# Mutating an antibody Fv against a DUF2190 domain-containing protein

The target was a DUF2190 domain-containing protein from Pseudomonadota, possibly a single domain of it.

Target sequence: MANPGFIKTYDAGAAITPYTIVKFTGTDFQVIPAAAVGDSLAGVTTEIASNSGERVDVVHSGCAYVQAGGTIAAGDPITTNASGQAVKAAPASGANNNCIGRARQSAVSGDVFEVLLDFFTLQG

Starting Fv: VH: QVQLQQSGAELARPGASVKLSCKASGYSFTLSSISWVKQRTGQGLEWIGENNLLSGSLYHNEKFRGKATLTADKSSSTAYVQLSSLTSEDSAVYFCARRELLTHDVYWGQGTLVTVSA VL: DVLMTQTPLSLPVSLGDQASISCRSSQSFLESNGKPGVEWYLQKPGQSPKLLIYKVSNRASGVPDRFSGSGSGTDFTLKISRVEAEDLGVYYCFQRAEEPFTFGGGTKLEIK

Predicted complex (target, then binder):
């Protein structure tokens, strides 16, 4: 089981599936699924799906489970794909990827796996 | 505990279609993926495809494109495979398998025998 | 498609023997820094398959520790340290790293 540290509740600005990487929308206390490596990543949602306009819990620290959107190795820096799923960050030369942390276990696309949350920007 | 109940045996004529069901009980249906596997009598296992109910992604074996269509009904916790344009090559046992995305546990249904005869 | 080739096709053993089953993929999974989605299943006669090993070397829940998996690249192995009567049946390797996911042809573990 993951050991989350800090969890806060936000307004869901769109439908959000469980274990999804979310971003701040610019509206106070609102998140939606992340979609790009440059997004303002807030954290990862829990096992509970949210509809648009509902409240959603976001894990900000500690360990969290997240949907894999590709092949992950333990220790990989983790960013988002277009659907708020975790992928290995591999920024092009000079580009920045915002990361939510590092994988604690390997995963294949479609799996749920554990990430140690520790937000940073990775430059290629 | 976790159980997958597959629909009963099917006897069909060439050219017909059948829809096989796989009903899950005891756990969250949407935190899993459902695979379908074909096994002809006395032969090995063939992967047909997978429906990831968490992400909504469908994974298909191209060999079965046009032959097998995977769907699911989340409200009844039931996954389906529809086999169309049946031939004798489609006579087999069809299994569903449910993968728990968090624990990696895999549970299999009992299989559904499909017999296609003229 | 990734072809998974199992050897041997039939493996006669005496109870208590060590058994080793090989699975070779037609493509390397080397670009994965983690363990690829290679799995092992046992199917006893008249039964559904049962997962033994996932991600190359992880035992599934309830699987005895006499089963172990290993491998990398293109070569994967299932070992049974001491074969028991309940271990008899057909073993399949399976890859879910590259679509379409594919099974090996099977290895029948049977009494000599």
């Amino acid at each position: 089981m993951a050991n989350p540290g800090f969890i806060k509740t936000y307004d869901a600005g769109a439908a959000i599936t469980p274990y999804t990487i979310v971003k701040f929308t610019g509206t106070d206390f609102q998140v939606i699924p992340a979609a790009a490596v440059g997004d303002s990543l807030a954290g990862v949602t829990t096992e509970i799906a949210s509809n648009s306009g509902e409240r959603v819990d976001v894990v900000h620290s500690g360990c969290a489970y997240v949907q894999a959107g590709g092949t992950i190795a333990a220790g990989d820096p983790i960013t988002t794909n277009a659907s708020g799923q975790a992928v290995k960050a591999a920024p092009a030369s000079g580009a920045n990827n915002n990361c939510i942390g590092r994988a604690r276990q390997s995963a294949v696309s479609g799996d749920v796996f554990e990430v140690l949350l520790d937000f940073f920007t990775l430059q290629g | 505990q976790v159980q997958l109940q597959q629909s009963g045996a099917e006897l069909a004529r060439p050219g017909a279609s059948v829809k096989l069901s796989c009903k899950a009980s005891g756990y969250s249906f949407t935190l899993s993926s459902i695979s379908w596997v074909k096994q002809r009598t006395g032969q090995g296992l063939e992967w047909i495809g997978e429906n990831n109910l968490l992400s909504g992604s469908l994974y298909h074996n191209e060999k079965f494109r046009g032959k097998a269509t995977l769907t699911a009904d989340k409200s009844s916790s039931t996954a389906y495979v529809q086999l169309s344009s049946l031939t004798s090559e489609d006579s087999a046992v069809y299994f569903c398998a449910r993968r728990e995305l968090l624990t990696h546990d895999v549970y299999w249904g009992q299989g559904t025998l499909v017999t296609v005869s003229a | 498609d990734v072809l998974m080739t199992q050897t041997p096709l039939s493996l006669p053993v005496s109870l208590g023997d060590q058994a080793s089953i090989s699975c070779r993929s037609s493509q390397s999974f080397l670009e994965s820094n983690g363990k690829p989605g290679v799995e092992w299943y046992l199917q006893k006669p008249g039964q559904s398959p049962k997962l033994l090993i996932y991600k190359v070397s992880n035992r599934a829940s309830g699987v005895p520790d006499r089963f172990s998996g290993s491998g990398s690249g293109t070569d994967f192995t299932l070992k049974i340290s001491r074969v028991e009567a309940e271990d008899l049946g057909v073993y399949y390797c399976f890859q879910r790293a590259e679509e379409p996911f594919t099974f090996g042809g099977g290895t029948k573990l049977e009494i000599k």

The site combined strand residues Y65, Q67, G110, D111 and V112 with loop residues including P18 and S106. Antibody residues carry H: (heavy) or L: (light), numbered sequentially along each chain, while target residues have no prefix. All structures and binding outcomes here were predicted by a model, and none was measured.

## H:L101F

The model suggested that H:L101F left affinity far lower than the starting design's. In CDR-H3, the leucine had rested against V112 and shared a backbone hydrogen bond with it. With phenylalanine, no reliable complex emerged, perhaps because the rigid ring disturbed this close approach.

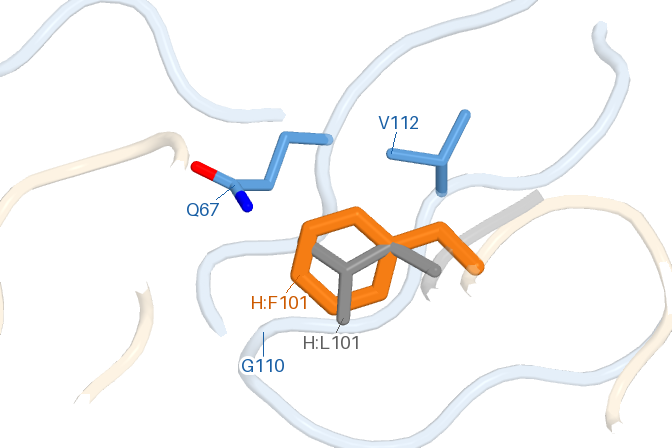
H:L101F near Q67, G110 and V112, with the old side chain gray, the new one orange and target residues blue. These views use one predicted model apiece and draw its polar contacts as dashes; only those that persist from model to model count as bonds in the text.

## H:L101M

The H:L101M variant was predicted to bind far less tightly than the running best. Methionine is hydrophobic and flexible, yet it too gave no dependable pose. Leucine's branched shape may have mattered beside V112.

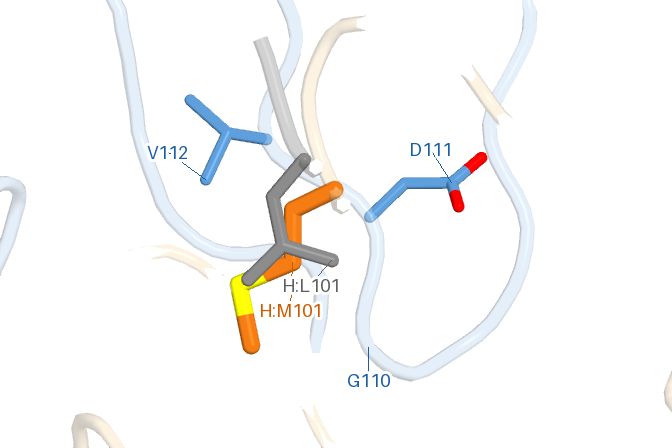
H:L101M near G110, D111 and V112.

## H:L102W

Variant H:L102W behaved in the model as a severely compromised binder. This neighboring CDR-H3 leucine had lain against Y65 and V112. The variant could not be placed confidently, possibly because tryptophan's broad rings did not fit there.

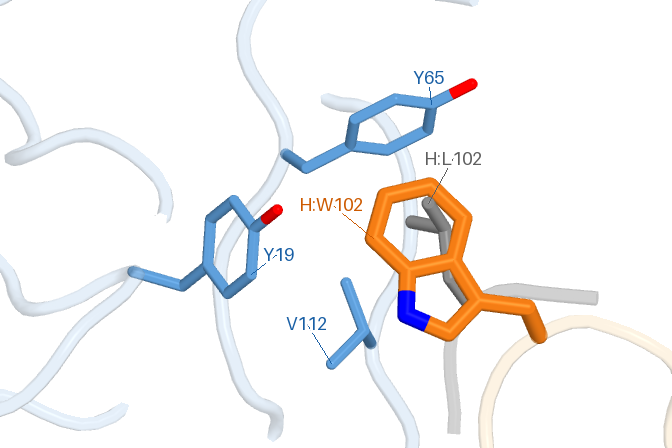
H:L102W near Y19, Y65 and V112.

## L:F101R

With L:F101R, predicted affinity improved greatly. The CDR-L3 phenylalanine had made no consistent target contact, whereas arginine hydrogen-bonded to the S109 backbone. H:Y59 also gained a hydrogen bond to S109, and L:R96 settled against V108. Either the new contacts or the removal of the ring could have helped. This variant became the running best.

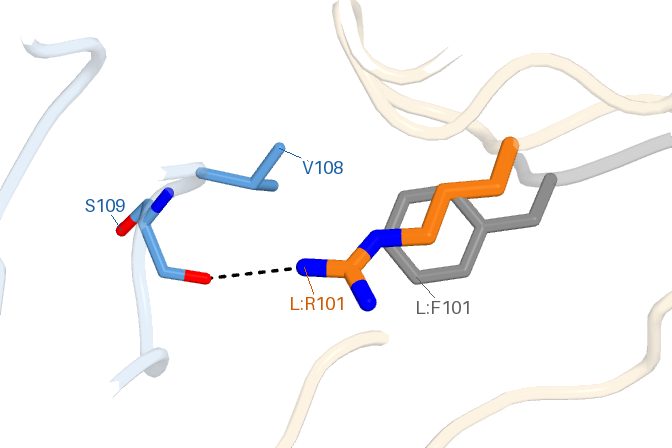
L:F101R near V108 and S109.

## H:L54F and L:A97D

For H:L54F with L:A97D, the computed outcome was strongly negative for binding. The CDR-H2 leucine had covered P18 and Q67, but phenylalanine only grazed T17. In CDR-L3, aspartate brushed T71, as alanine had, and also V108. H:S57 gained a hydrogen bond to Q85, while H:L101 lost its backbone bond to V112. The lost contacts plausibly hurt, though neither mutation could be blamed alone.

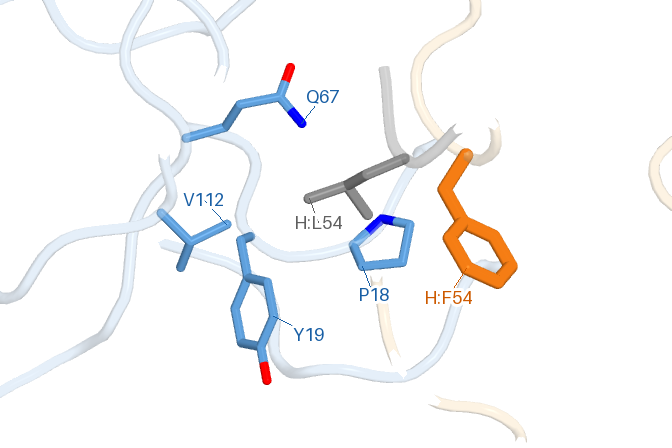
H:L54F near P18, Y19, Q67 and V112.

## H:L54I and H:L101F

The model suggested that H:L54I with H:L101F lowered affinity. Isoleucine preserved the contacts with P18 and Q67. Phenylalanine still met V112 but without the backbone hydrogen bond, and H:L102 lost its V112 contact. Given its earlier result, H:L101F was the likelier cause.

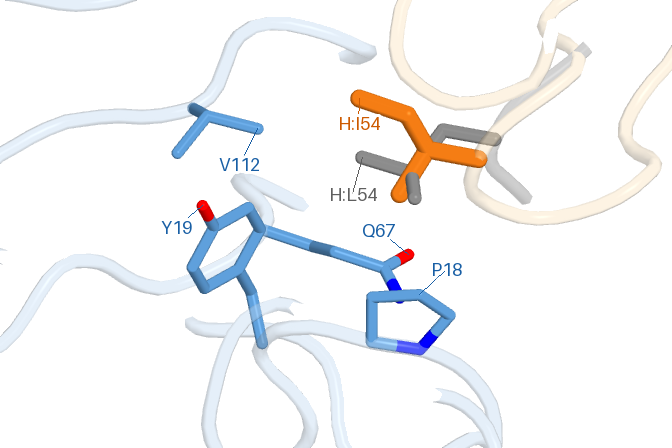
H:L54I near P18, Y19, Q67 and V112.

## L:R96M

The L:R96M variant was predicted to bind much less tightly than the running best. Methionine kept this CDR-L3 position's contact with V108 but, being uncharged, lost the salt bridge to D111. H:Y59 also lost its S109 bond, while H:L54 reached Y19. Hydrophobic contact apparently could not replace the charge pair.

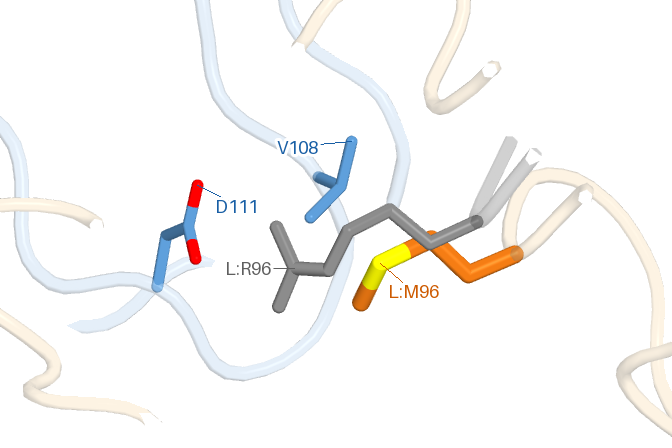
L:R96M near V108 and D111.

## H:L101A

Variant H:L101A was modelled as a weaker binder. Alanine retained both the backbone bond and the side-chain contact with V112, and H:L54 gained contact with Y19. No lost contact explained the decline, although a methyl group buries less surface than leucine does.

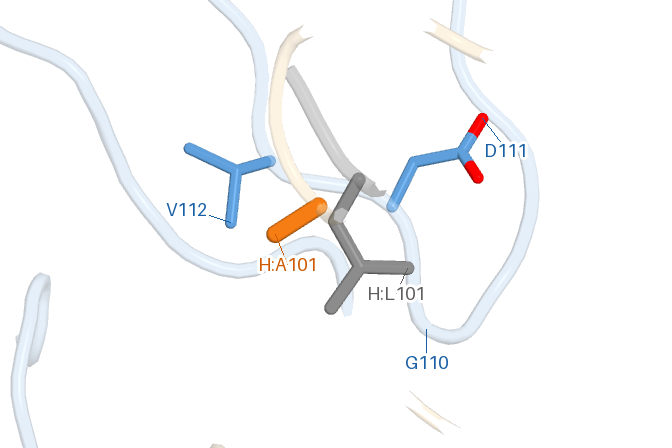
H:L101A near G110, D111 and V112.

## L:E31D

With L:E31D, predicted affinity was roughly maintained. The CDR-L1 glutamate had leaned on T71, while the shorter aspartate only skimmed A73. The T71 contact therefore seemed to contribute little, and the mutation was not kept.

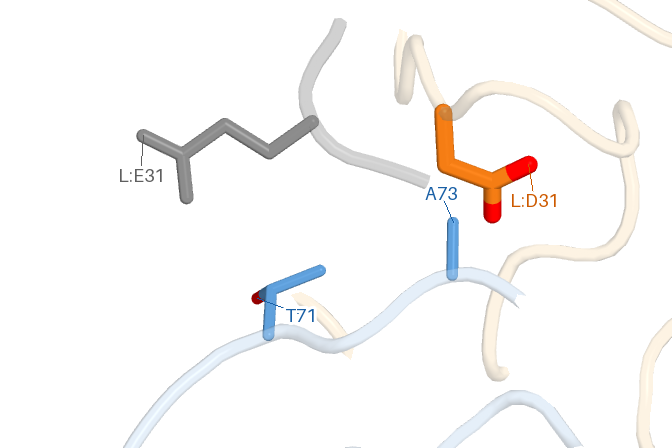
L:E31D near T71 and A73.

## H:L101G and L:R96P

For H:L101G with L:R96P, the computed effect on binding was strongly negative, and no trustworthy pose remained. Glycine removed the side chain facing V112, and proline removed the charge paired with D111. Both also alter backbone flexibility, so either might have disrupted the site.

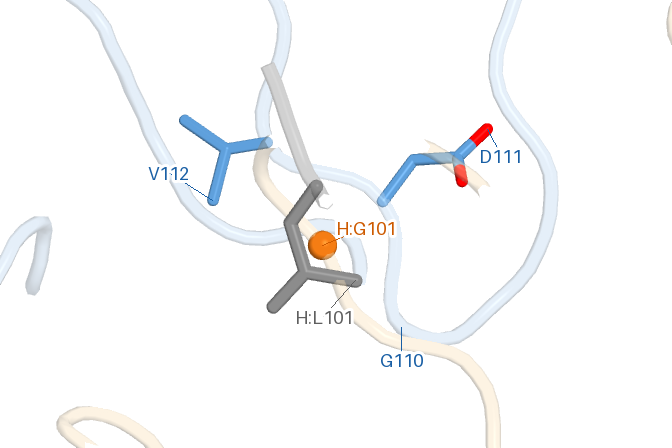
H:L101G near G110, D111 and V112.

## H:S55P and H:R99T

The model suggested that H:S55P with H:R99T left affinity far lower than before. The CDR-H2 serine had only brushed Q67 and Q85, and the CDR-H3 arginine D111, yet the variant's placement became uncertain. Such light contacts did not explain the drop. Altered loop shape or the loss of positive charge near D111 might have contributed.

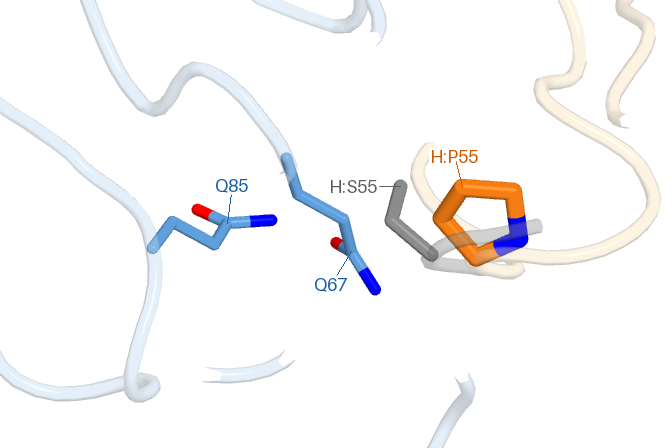
H:S55P near Q67 and Q85, with the variant laid onto the earlier design's pose.

## L:P36A

The L:P36A variant was predicted to bind more tightly than the running best. The CDR-L1 proline had no lasting target contact, while alanine nestled against A107. L:A97 gained a backbone hydrogen bond with T71, and L:E31 formed a salt bridge with K88, though it also approached the like-charged D76. Removing proline's constraint may have let the loop fit more closely. The mutation was carried forward.

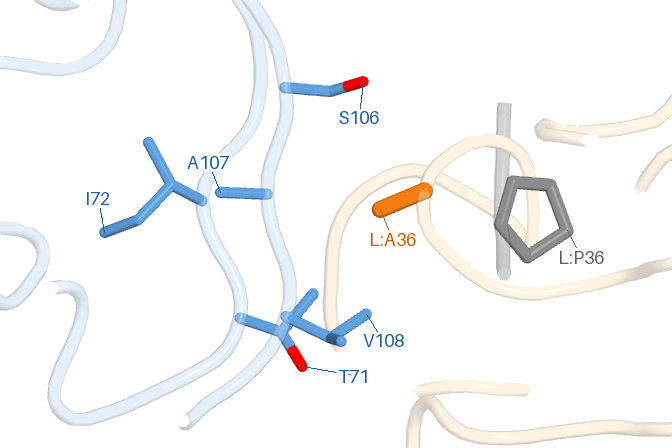
L:P36A near T71, I72, S106, A107 and V108.

## H:Y59R and L:A97T

The variant with H:Y59R and L:A97T behaved in the model much like the running best. In CDR-H2, arginine preserved tyrosine's packing and hydrogen bonding with S109, and exchanged a bond to the G110 backbone for one to the S109 backbone. Threonine lost the T71 bond, only grazing T71 and V108. L:E31 left T71, and L:R101 lost its S109 bond. These contacts may have been replaceable, and neither mutation was kept.

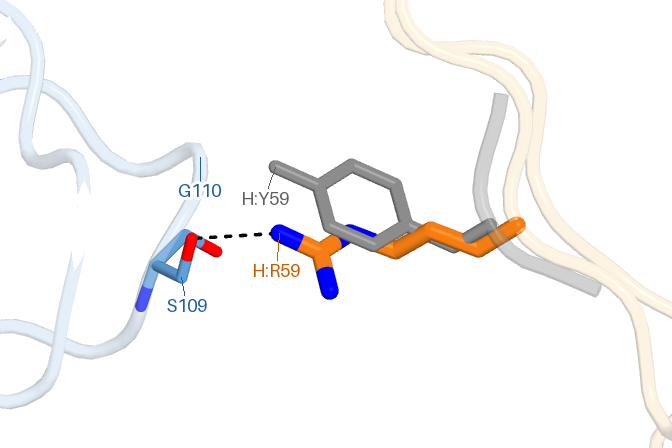
H:Y59R near S109 and G110.

## H:N52R

With H:N52R, predicted affinity stayed about level. The CDR-H2 asparagine had hydrogen-bonded to the G110 backbone, whereas arginine lay against G110 and bonded to S109. H:Y59 lost its hold on S109 and L:E31 its T71 contact. One polar partner for S109 seemingly replaced another, and asparagine was retained.

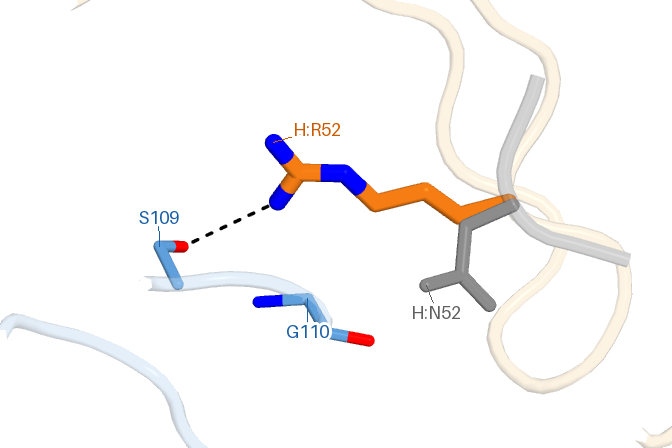
H:N52R near S109 and G110.

## L:R101L

For L:R101L, the computed outcome was essentially flat for binding. Leucine made no persistent target contact, so arginine's bond to the S109 backbone disappeared, as did H:Y59's contacts with S109. L:E31 moved away from D76. The earlier gain from L:F101R thus probably owed more to removing phenylalanine than to those hydrogen bonds. Arginine stayed.

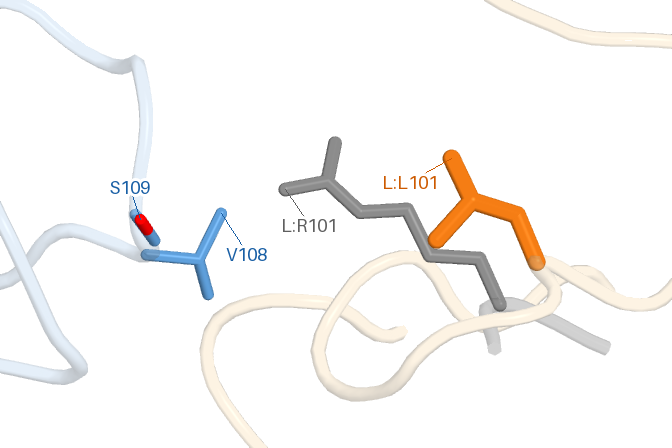
L:R101L near V108 and S109.

## H:L102R and L:A97I

The model suggested that H:L102R with L:A97I raised affinity. Arginine kept leucine's contacts with Y65 and V112, plausibly through a flexible hydrocarbon stem that tryptophan lacked. Isoleucine gave up the T71 backbone bond and only lightly met T71 and V108. H:H104 gained contact with D111, while L:R101 lost its S109 bond. Both mutations entered the running best, though their separate contributions were unknown.

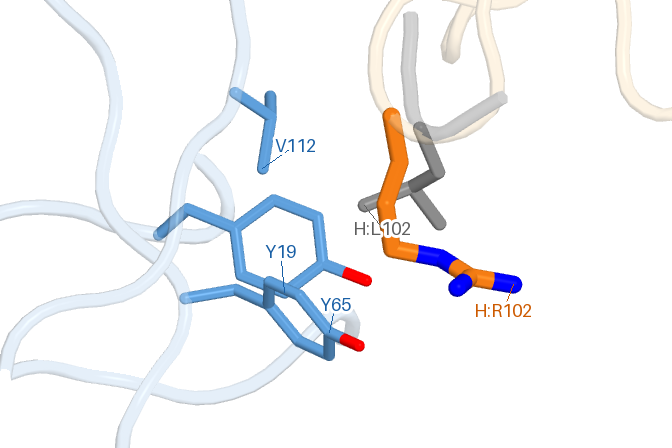
H:L102R near Y19, Y65 and V112.

## L:G37E

The L:G37E variant was predicted to bind less tightly than the running best. The CDR-L1 glycine had only skimmed V108. Glutamate made fuller contact with it but brought a negative charge close to D111, and repulsion probably outweighed the added packing.

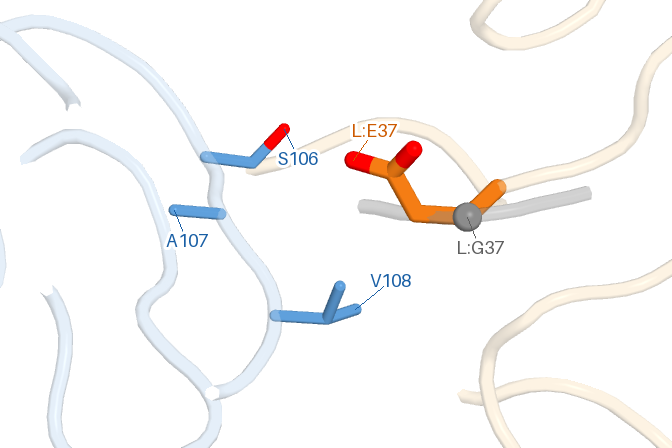
L:G37E near S106, A107 and V108.

## What the predictions favored

The best design carried L:F101R, L:P36A, H:L102R and L:A97I. It had a confidently modelled interface and was predicted to bind far better than the starting Fv.

Final Fv: VH: QVQLQQSGAELARPGASVKLSCKASGYSFTLSSISWVKQRTGQGLEWIGENNLLSGSLYHNEKFRGKATLTADKSSSTAYVQLSSLTSEDSAVYFCARRELRTHDVYWGQGTLVTVSA VL: DVLMTQTPLSLPVSLGDQASISCRSSQSFLESNGKAGVEWYLQKPGQSPKLLIYKVSNRASGVPDRFSGSGSGTDFTLKISRVEAEDLGVYYCFQRIEEPRTFGGGTKLEIK

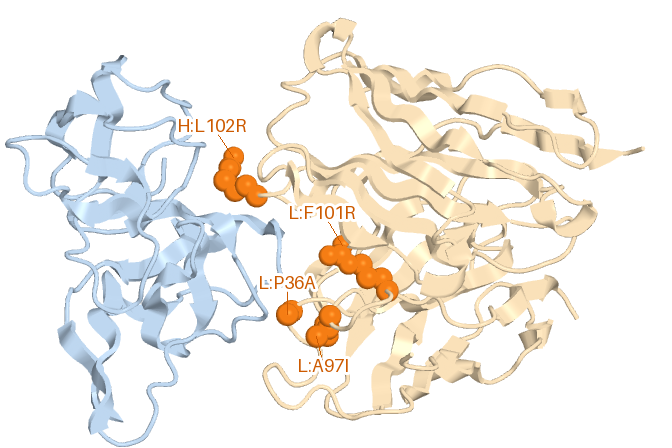
The whole final complex, with the target pale blue, the binder pale orange and side chains that differ from the start as orange spheres.

The predictions favored an interface centered on D111 and V112. Leucine at H:101 beat every replacement tried, fitting against V112 with a backbone hydrogen bond. Arginine at L:96 supplied the positive partner for D111 and also covered V108. At H:102, leucine or arginine suited Y65 and V112, with arginine tested only alongside L:A97I.

Around this center, the model favored alanine at L:36 against A107, and the design kept an aliphatic side chain at H:54 over P18 and Q67. Hydrogen bonds ran from L:K55 to S106, H:N52 to G110 and H:Y59 to S109, although the latter two appeared exchangeable. At L:101, arginine and leucine served about equally.

The predictions argued against phenylalanine at H:101 or L:101, tryptophan at H:102, shrinking H:101, removing the charge at L:96, and placing an acidic side chain near D111.